# Substitutions at the interface of a nanobody and an Arf-GAP domain-containing protein

Target, an Arf-GAP domain-containing protein from Pseudo-nitzschia (possibly a single domain of it): MMEMQCTENPATLRKVSRELEELRHQDSISRCGTHSDGMPFPRSCRKLLQSIPGNSKCVDCDNRNPDWASVTYGVLMCTVCAGRHRSYGVATSRVRSISMDSWSHSQVLTMLEGGNEQLQHFYNRHDMGKKSKFFDQRYYTKAARFYRTNMESHVAMIGRIGQWMGRAESRRVATRKIIKDKYHTRSPATSQQQHVRGVPVRC

Starting binder, a 115-residue nanobody (VHH): QVQLQESGGGLVQPGGSLRLSCAASGSLASFPMAGWYRQPPGKQREWVATILSDGKKGYADSVKGRFAISRDNAKNTVYLQMNDLKPEDTAVYYCNANKSDRESWGQGTQVTVSS

The two are predicted to dock like this:
Amino acid sequence: MMEMQCTENPATLRKVSRELEELRHQDSISRCGTHSDGMPFPRSCRKLLQSIPGNSKCVDCDNRNPDWASVTYGVLMCTVCAGRHRSYGVATSRVRSISMDSWSHSQVLTMLEGGNEQLQHFYNRHDMGKKSKFFDQRYYTKAARFYRTNMESHVAMIGRIGQWMGRAESRRVATRKIIKDKYHTRSPATSQQQHVRGVPVRC
Amino acid sequence: QVQLQESGGGLVQPGGSLRLSCAASGSLASFPMAGWYRQPPGKQREWVATILSDGKKGYADSVKGRFAISRDNAKNTVYLQMNDLKPEDTAVYYCNANKSDRESWGQGTQVTVSS
Repeated sequence: MMEMQCTENPATLRKVSRELEELRHQDSISRCGTHSDGMPFPRSCRKLLQSIPGNSKCVDCDNRNPDWASVTYGVLMCTVCAGRHRSYGVATSRVRSISMDSWSHSQVLTMLEGGNEQLQHFYNRHDMGKKSKFFDQRYYTKAARFYRTNMESHVAMIGRIGQWMGRAESRRVATRKIIKDKYHTRSPATSQQQHVRGVPVRC
Repeated sequence: QVQLQESGGGLVQPGGSLRLSCAASGSLASFPMAGWYRQPPGKQREWVATILSDGKKGYADSVKGRFAISRDNAKNTVYLQMNDLKPEDTAVYYCNANKSDRESWGQGTQVTVSS
């Protein structure tokens, strides 16, 4: 049985939580106009990010020490794969440099809630692993769209809860939300959101 | 926002060389990533080469060893030296620069490799 093991000791989480709150504050200040730049990826968040399972190697090619990100999937990539992701277009993958770009609260939170191993396991479960004939097209699939849509919803929910309490607590919160949504539907159309949220077909 | 303009494309025989230039209207040094992309006839745009602001470089497998990317920050220009050109290198070549949510593309320059 595999268990997600990430070192989230209390001192580290305290520093990360403080850095996330600073980002939230800066985001609200920067809403004047289009200029929100100036906040680097926070130092303690970056240290925790590097410890997340799978993040020591590029998600796509296993090249060491990835320093580029897709904020769409919450994953780390090497320079080569980051360049390739830019050719996919921003609707499919949004690329950022950990060291050279500015970062918002939701973008950093996406990285802390994601992880390379998490996406790789998802693709393996959908027959899009490295040995699959569908591997080269994996980001253009309905499964990839589901993953990025689910990630966006998850991060939005977790970001509203207040102080971030680590990845494990985020998973517990998400589980309780799913259970509540099953039992608190207001109409037949609302209960069918599970059906639509699976792998929706765009018209 | 930075405006990009490619130049240096043209018709060349197989085995020949070309040097593409991408001139920027502003400071390229502040962009963490700049790069070259190409769109072959009837195909999707594909990545060719990347240069980071710290000088790190990356190349697609199909061009590695034949193409060299470089930048001149004083001239706000990114270059692509293309050697040992092959017919499959025929494409419109685009320059790209990116910082955070700001992305710029040039209009492209045609490269045709034909005998």

The site on the target comprised helical residues (T79, V80, A82, G83, R84, R86, S87, Y88, Q107), strand residues (W68, R96) and loop residues (G89, V90, M100, D101, S102, Y140). Numbering is sequential along each chain and follows no antibody scheme. All structures and outcomes were computed rather than measured, and real binding may differ.

In the starting model, the binder's framework residues Y37 and W47 lay against the target helix between V80 and S87. Binder P32 rested on target M100, binder M33 on target W68 and R86, and binder L52 on target W68 and T79, while CDR3 supplied mostly polar contacts. Each round was compared with the baseline, the best design up to that point.

## CDR3 and CDR2 at the target's strands and helix

Round 1 introduced D101W into CDR3, and predicted binding was severely impaired. Binder D101 had formed salt bridges with target R94 and R96, whereas the variant could not be placed on the target with confidence. Tryptophan removed the negative charge and added bulk beside these arginines, and either change could have been responsible. The starting design remained the baseline.

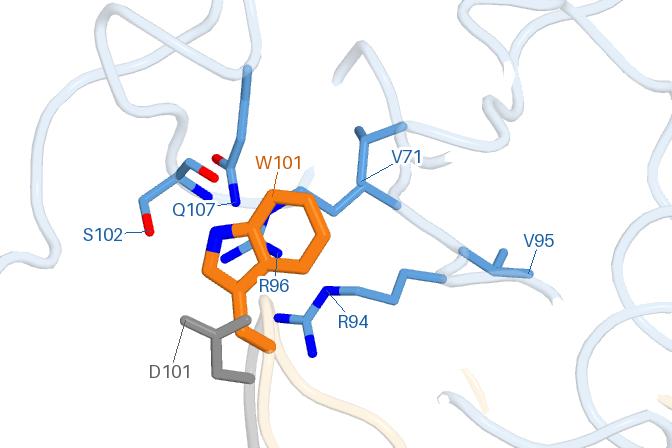
Binder D101W, laid onto the earlier design's pose, with the old side chain in gray, the new one in orange and target residues including R94, R96 and Q107 in blue. Each close-up shows one of several predicted models, with close polar atoms joined by dashes; a bond that most other predictions lack is treated as absent in the text.

Round 2 tested D101Y, and the modelled interaction with the target suffered badly. No reliable binding mode emerged to replace the one in which the aspartate paired with target R94 and R96. Tyrosine can form hydrogen bonds but, like tryptophan, is large and neutral, which suggested that this basic patch preferred a compact, acidic partner. The aspartate was kept.

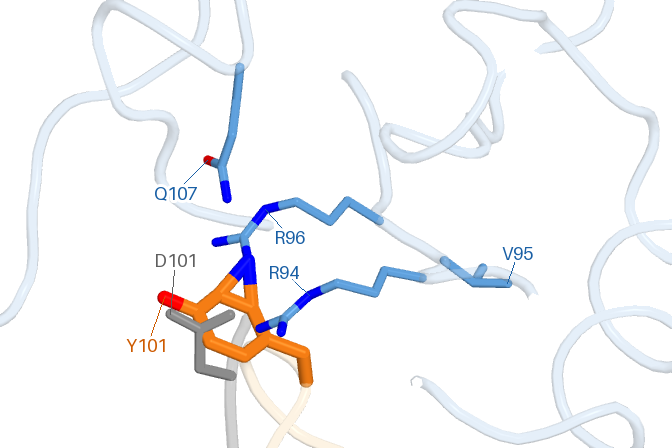
Binder D101Y with target R94, V95, R96 and Q107.

In round 3, the L52Y variant was predicted to be a much weaker binder than the baseline. The CDR2 leucine had sat against target W68 and T79, and with tyrosine the arrangement of the complex became uncertain. A branched aliphatic side chain can cover an indole ring and a threonine methyl group in little space, and a longer, rigid ring may not have fitted. The substitution was discarded.

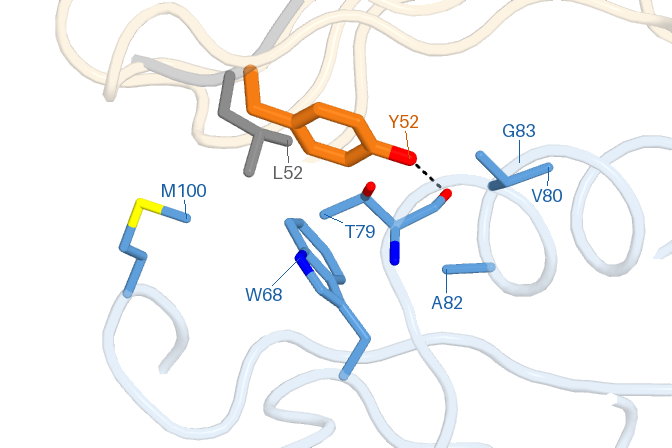
Binder L52Y with target W68, T79, V80, A82, G83 and M100.

With S53T in round 4, the binder's computed hold on the target stayed about the same. Serine and threonine alike only grazed target M100 from this CDR2 position, although binder M33 gained packing against target A82. The extra methyl group seemed to be tolerated at the interface rim without adding much, and the baseline did not change.

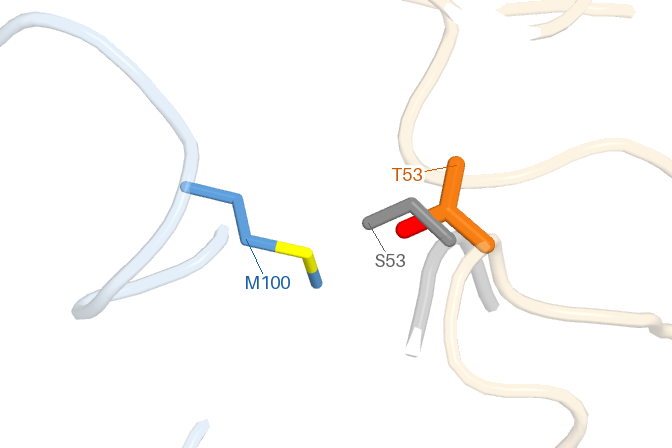
Binder S53T beside target M100.

## Around target R86 and the M100–S102 loop

Round 5 placed N98E in CDR3, which greatly impaired predicted binding. Binder N98 had both packed against target R86 and hydrogen-bonded to it, but the glutamate variant gave no dependable model of the complex. An acid beside an arginine might appear complementary. A salt bridge requires suitable geometry, however, and the longer side chain may have been crowded or costly to strip of water. It was not retained.

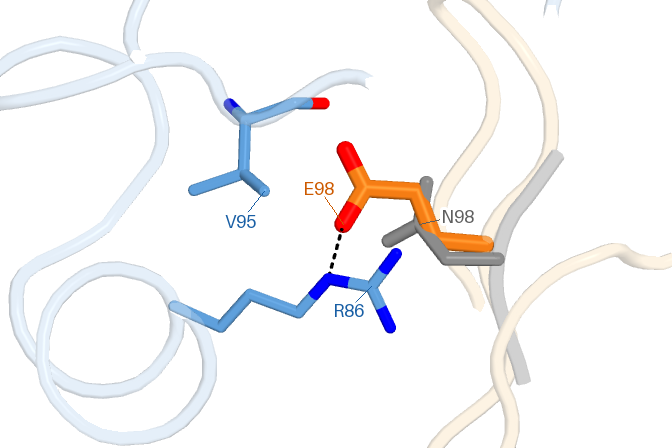
Binder N98E with target R86 and V95.

Round 6 combined P32I+K56R, and the predicted interaction suffered heavily. In the baseline, P32 in CDR1 lay on target M100, and K56 in CDR2 made only glancing contact with target D67. The variant's position on the target was too uncertain for new contacts to be read. The loss could not be assigned to either substitution from this round alone, and both were dropped.

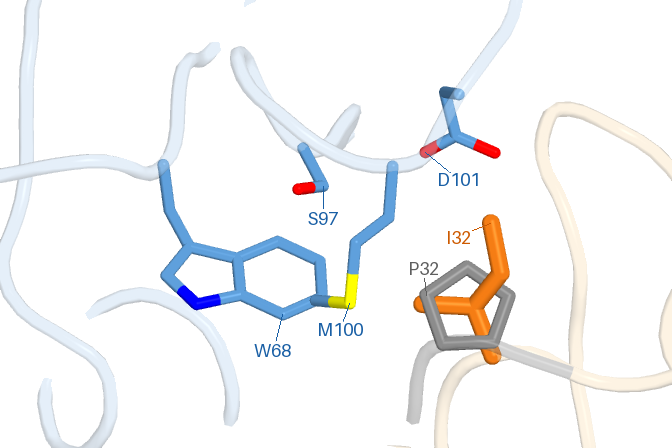
Binder P32I with target W68, S97, M100 and D101.

The N98A variant of round 7, set against the baseline, was a far stronger binder in the prediction. Alanine gave up the hydrogen bond to target R86 but still packed against that residue. Binder M33 gained contact with target A82 and G83, while binder D101 lost its salt bridge to target R94. Taken with N98E, this suggested that a small nonpolar side chain let the binder settle against the helix, outweighing the lost polar contacts. N98A entered the baseline.

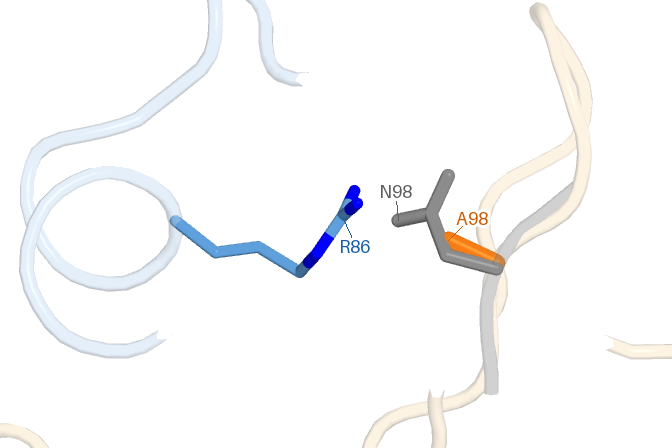
Binder N98A beside target R86.

When N96Y was added in round 8, the binder's predicted hold loosened sharply. Binder N96, at the base of CDR3, had only brushed target R86, and the tyrosine variant had no well-defined placement. Light contact evidently did not guarantee spare room: the ring may have crowded the arginine or disturbed the binder's own loop. Asparagine was kept.

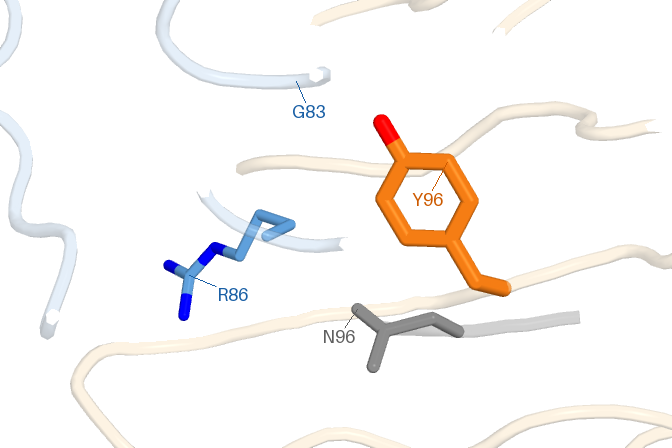
Binder N96Y with target G83 and R86.

Round 9 examined P32I without a partner substitution, and modelled binding was strongly impaired. Isoleucine kept the proline's contact with target M100 and also reached target W68 and D101. However, binder M33 lost its packing on target A82 and G83, and binder S100 lost its hydrogen bond to the backbone of target S102. The larger residue appeared to gain local contact at its neighbors' expense, perhaps also by removing proline's restraint on CDR1. It was rejected.

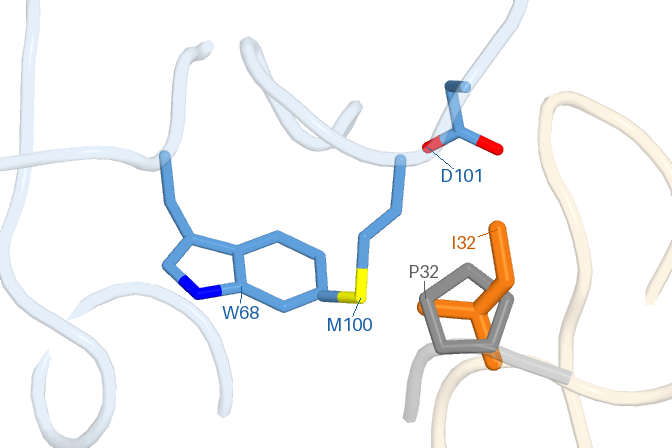
Binder P32I with target W68, M100 and D101.

In round 10, the computed interaction between the target and the S100G variant suffered. Binder S100 had hydrogen-bonded to target D101 through both its backbone and its side chain, and to the side chain and backbone of target S102. Glycine offered only backbone hydrogen bonds, to target R86 and D101, and binder Q44 lost contact with target Y140. The missing hydroxyl and a more flexible CDR3 were plausible causes. Serine stayed in the baseline.

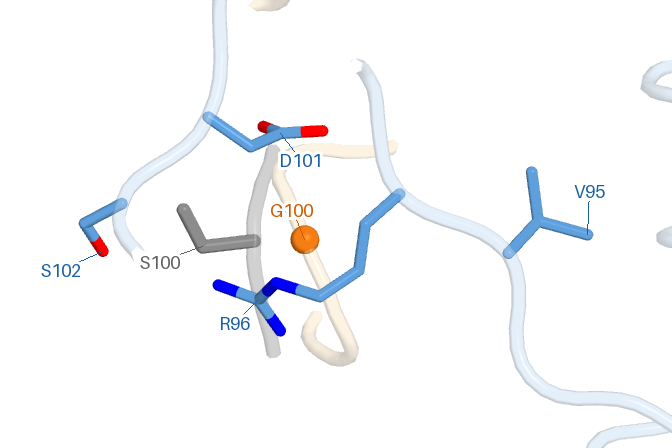
Binder S100G with target V95, R96, D101 and S102.

Round 11 produced the P32T variant, a weaker predicted binder than the baseline. Threonine preserved the packing on target M100 and added a hydrogen bond to target D101, but binder S100 lost a hydrogen bond to target S102. The penalty was smaller than with isoleucine. Both β-branched replacements nevertheless disturbed the same CDR3 serine, suggesting that proline helped the adjacent binder loops fit the target together. Proline was retained.

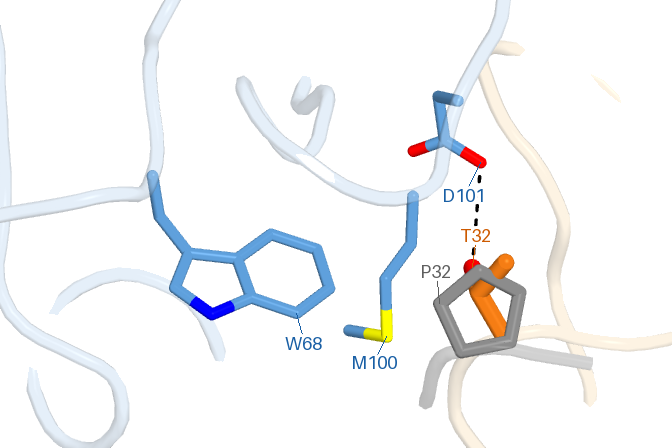
Binder P32T with target W68, M100 and D101.

## CDR2 and the neighboring loops

With T50S+L52W in round 12, the modelled hold on the target loosened greatly. Binder T50 had been in marginal contact with target T79 and G83, and binder L52 had packed against target W68 and T79. No trustworthy complex was obtained for the variant. The result agreed with L52Y in suggesting little room for an aromatic ring at position 52, although a contribution from T50S could not be excluded. Neither was carried forward.

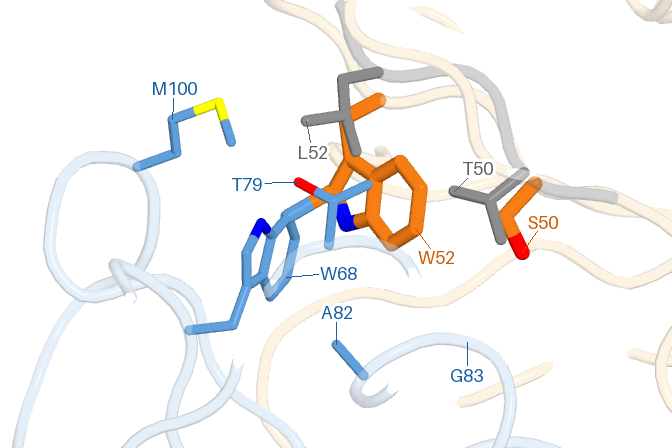
Binder T50S+L52W with target W68, T79, A82, G83 and M100.

Round 13 introduced D54N+K57L, and predicted binding improved. Neither CDR2 position contacted the target consistently before or after the change, and binder Y37 lost its hydrogen bond to the backbone of target G83. The contacts therefore did not explain the gain. Removing an acidic and a basic side chain may have altered the loop's conformational preferences, but their effects were not separated. Both substitutions joined N98A in the baseline.

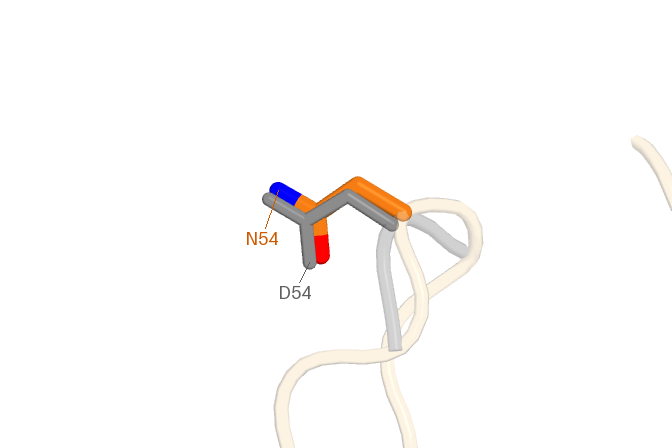
Binder D54N, with no target residue near enough to be drawn.

Round 14 applied S100G to this new baseline, and the predicted interaction again suffered. Glycine retained the backbone hydrogen bond to target D101 but lacked the serine's side-chain bonds to target D101 and S102. Binder Y37 regained its bond to target G83, whereas binder M33 lost packing on that residue and binder R45 lost a hydrogen bond to the backbone of target S87. The same result in a different background strengthened the case for the hydroxyl, and serine was kept.

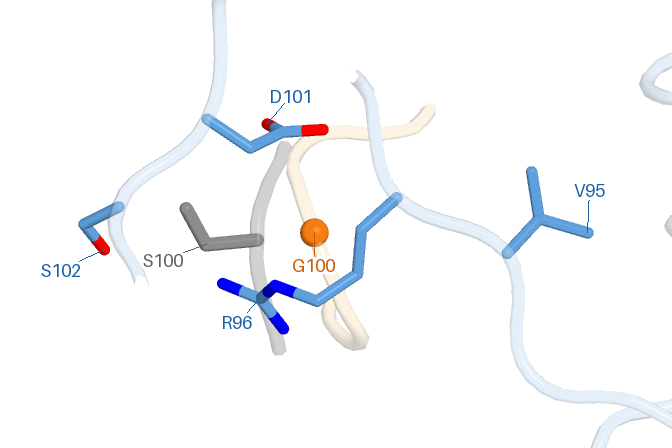
Binder S100G near target V95, R96, D101 and S102.

In round 15, the P32I variant of the current baseline was computed to be a far weaker binder. As before, isoleucine extended the contact from target M100 to W68 and D101. Binder M33 again lost target A82 and G83, and binder S100 lost its bond to the backbone of target S102. Recovery of the hydrogen bond between binder Y37 and target G83 did not compensate. The CDR2 changes had apparently made position 32 no more tolerant, and the baseline stood.

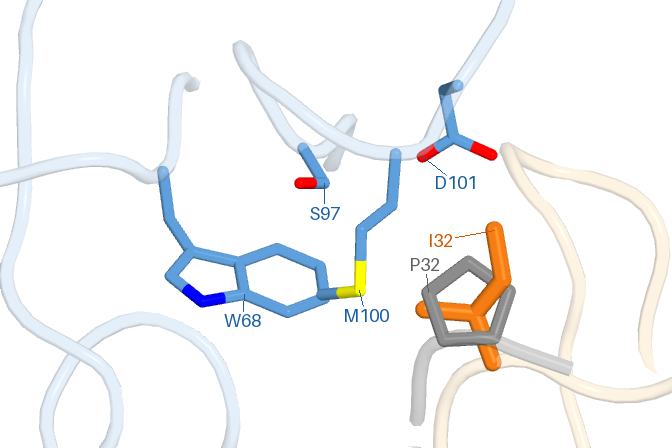
Binder P32I near target W68, S97, M100 and D101.

Once G58A was present in round 16, the binder's predicted hold tightened. The CDR2 glycine had made no persistent target contact, whereas alanine lightly touched target T79 and V80. Binder M33 no longer packed on target G83, and binder A98 kept only a faint contact with target R86. These small shifts explained the gain only in part. The methyl group may have filled a shallow nonpolar gap beside the helix or stiffened the binder's backbone. G58A was added to the baseline.

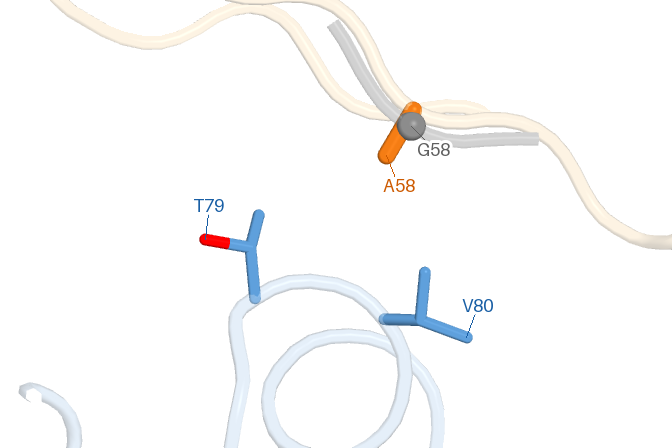
Binder G58A with target T79 and V80.

## CDR3 and the target loops bearing S102 and V90

Round 17 tested S100Q, which impaired modelled binding. Glutamine kept the backbone hydrogen bond to target D101 and a bond to target S102, but lost the serine's side-chain bonds to target D101 and the S102 backbone. New packing arose between the glutamine and target R96, binder A98 and target R86, and binder E103 and target V90, without offsetting the loss. Together with S100G, this suggested that the target loop suited a short hydroxyl side chain better than an absent or longer one. The baseline was unchanged.

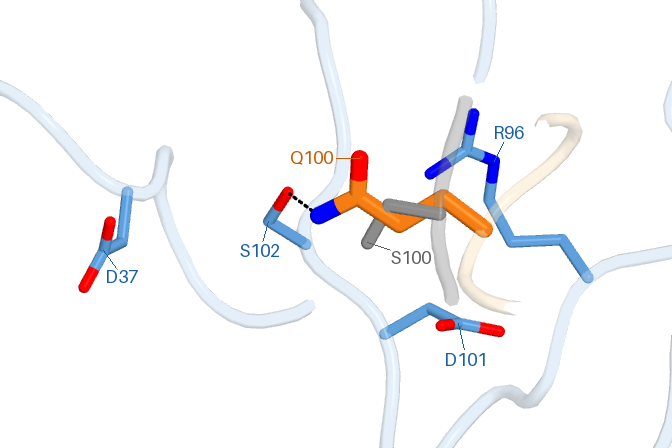
Binder S100Q with target D37, R96, D101 and S102.

In round 18, the predicted interaction between the target and the A98D+E103D variant suffered. Binder E103 had formed a salt bridge with target R86, whereas the shorter D103 lay against target G89 and V90 and hydrogen-bonded to the V90 backbone. Binder D98 replaced alanine's faint contact with a backbone hydrogen bond to target R86, but formed no salt bridge. Binder S100 also lost its backbone bond to target D101 and its bonds to target S102. Reduced reach at position 103, added charge at 98, or both may have shifted CDR3. The pair was not adopted.

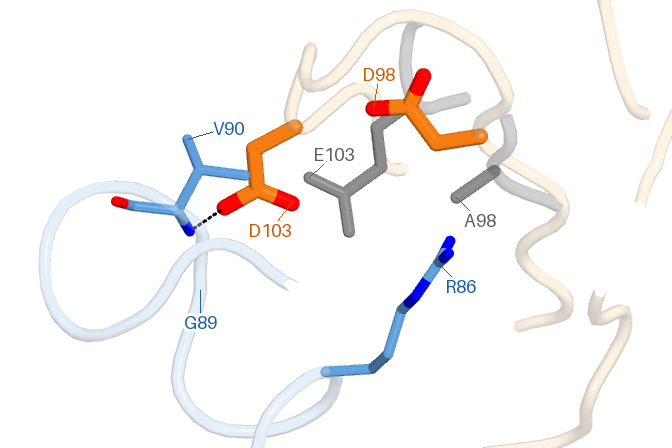
Binder A98D+E103D, with the old binder laid onto the new pose, beside target R86, G89 and V90.

## The resulting interface

The best design carried N98A+D54N+K57L+G58A. It was predicted to bind far better than the starting nanobody, and its interface was modelled with confidence.

Final binder sequence: QVQLQESGGGLVQPGGSLRLSCAASGSLASFPMAGWYRQPPGKQREWVATILSNGKLAYADSVKGRFAISRDNAKNTVYLQMNDLKPEDTAVYYCNAAKSDRESWGQGTQVTVSS

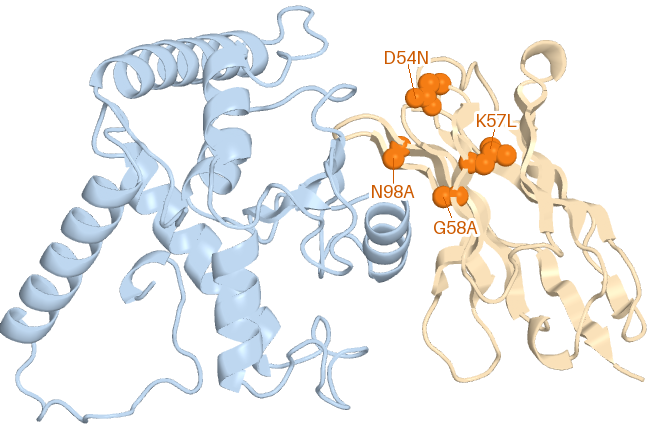
The whole final complex, with the target in pale blue, the binder in pale orange and the side chains that differ from the start as orange spheres.

The predictions favored a binder that covered the target helix and W68 with a largely nonpolar surface, formed by binder M33, Y37, W47 and L52. Around it, binder Q44 packed on target Y140, binder R45 hydrogen-bonded to the backbone of target S87, and binder K56 to target T79. Of these positions, only 52 was varied alone, and leucine was preferred to tyrosine.

At the target's M100–S102 loop, the models preferred proline at binder position 32 and serine at 100. They also favored designs that kept binder D101 paired with target R96 and binder E103 with target R86, although position 103 was changed only in combination. Alanine was the preferred residue at binder positions 98 and 58, and the neutral pair N54 and L57 helped for reasons that the contacts did not reveal.

The predictions disfavored aromatic replacements at binder positions 52, 96 and 101, glutamate at 98, β-branched residues at 32, and glycine or glutamine at 100. Overall, they favored small side chains beside the helix and an intact set of serine hydrogen bonds to the target loop over larger residues that added contacts of their own.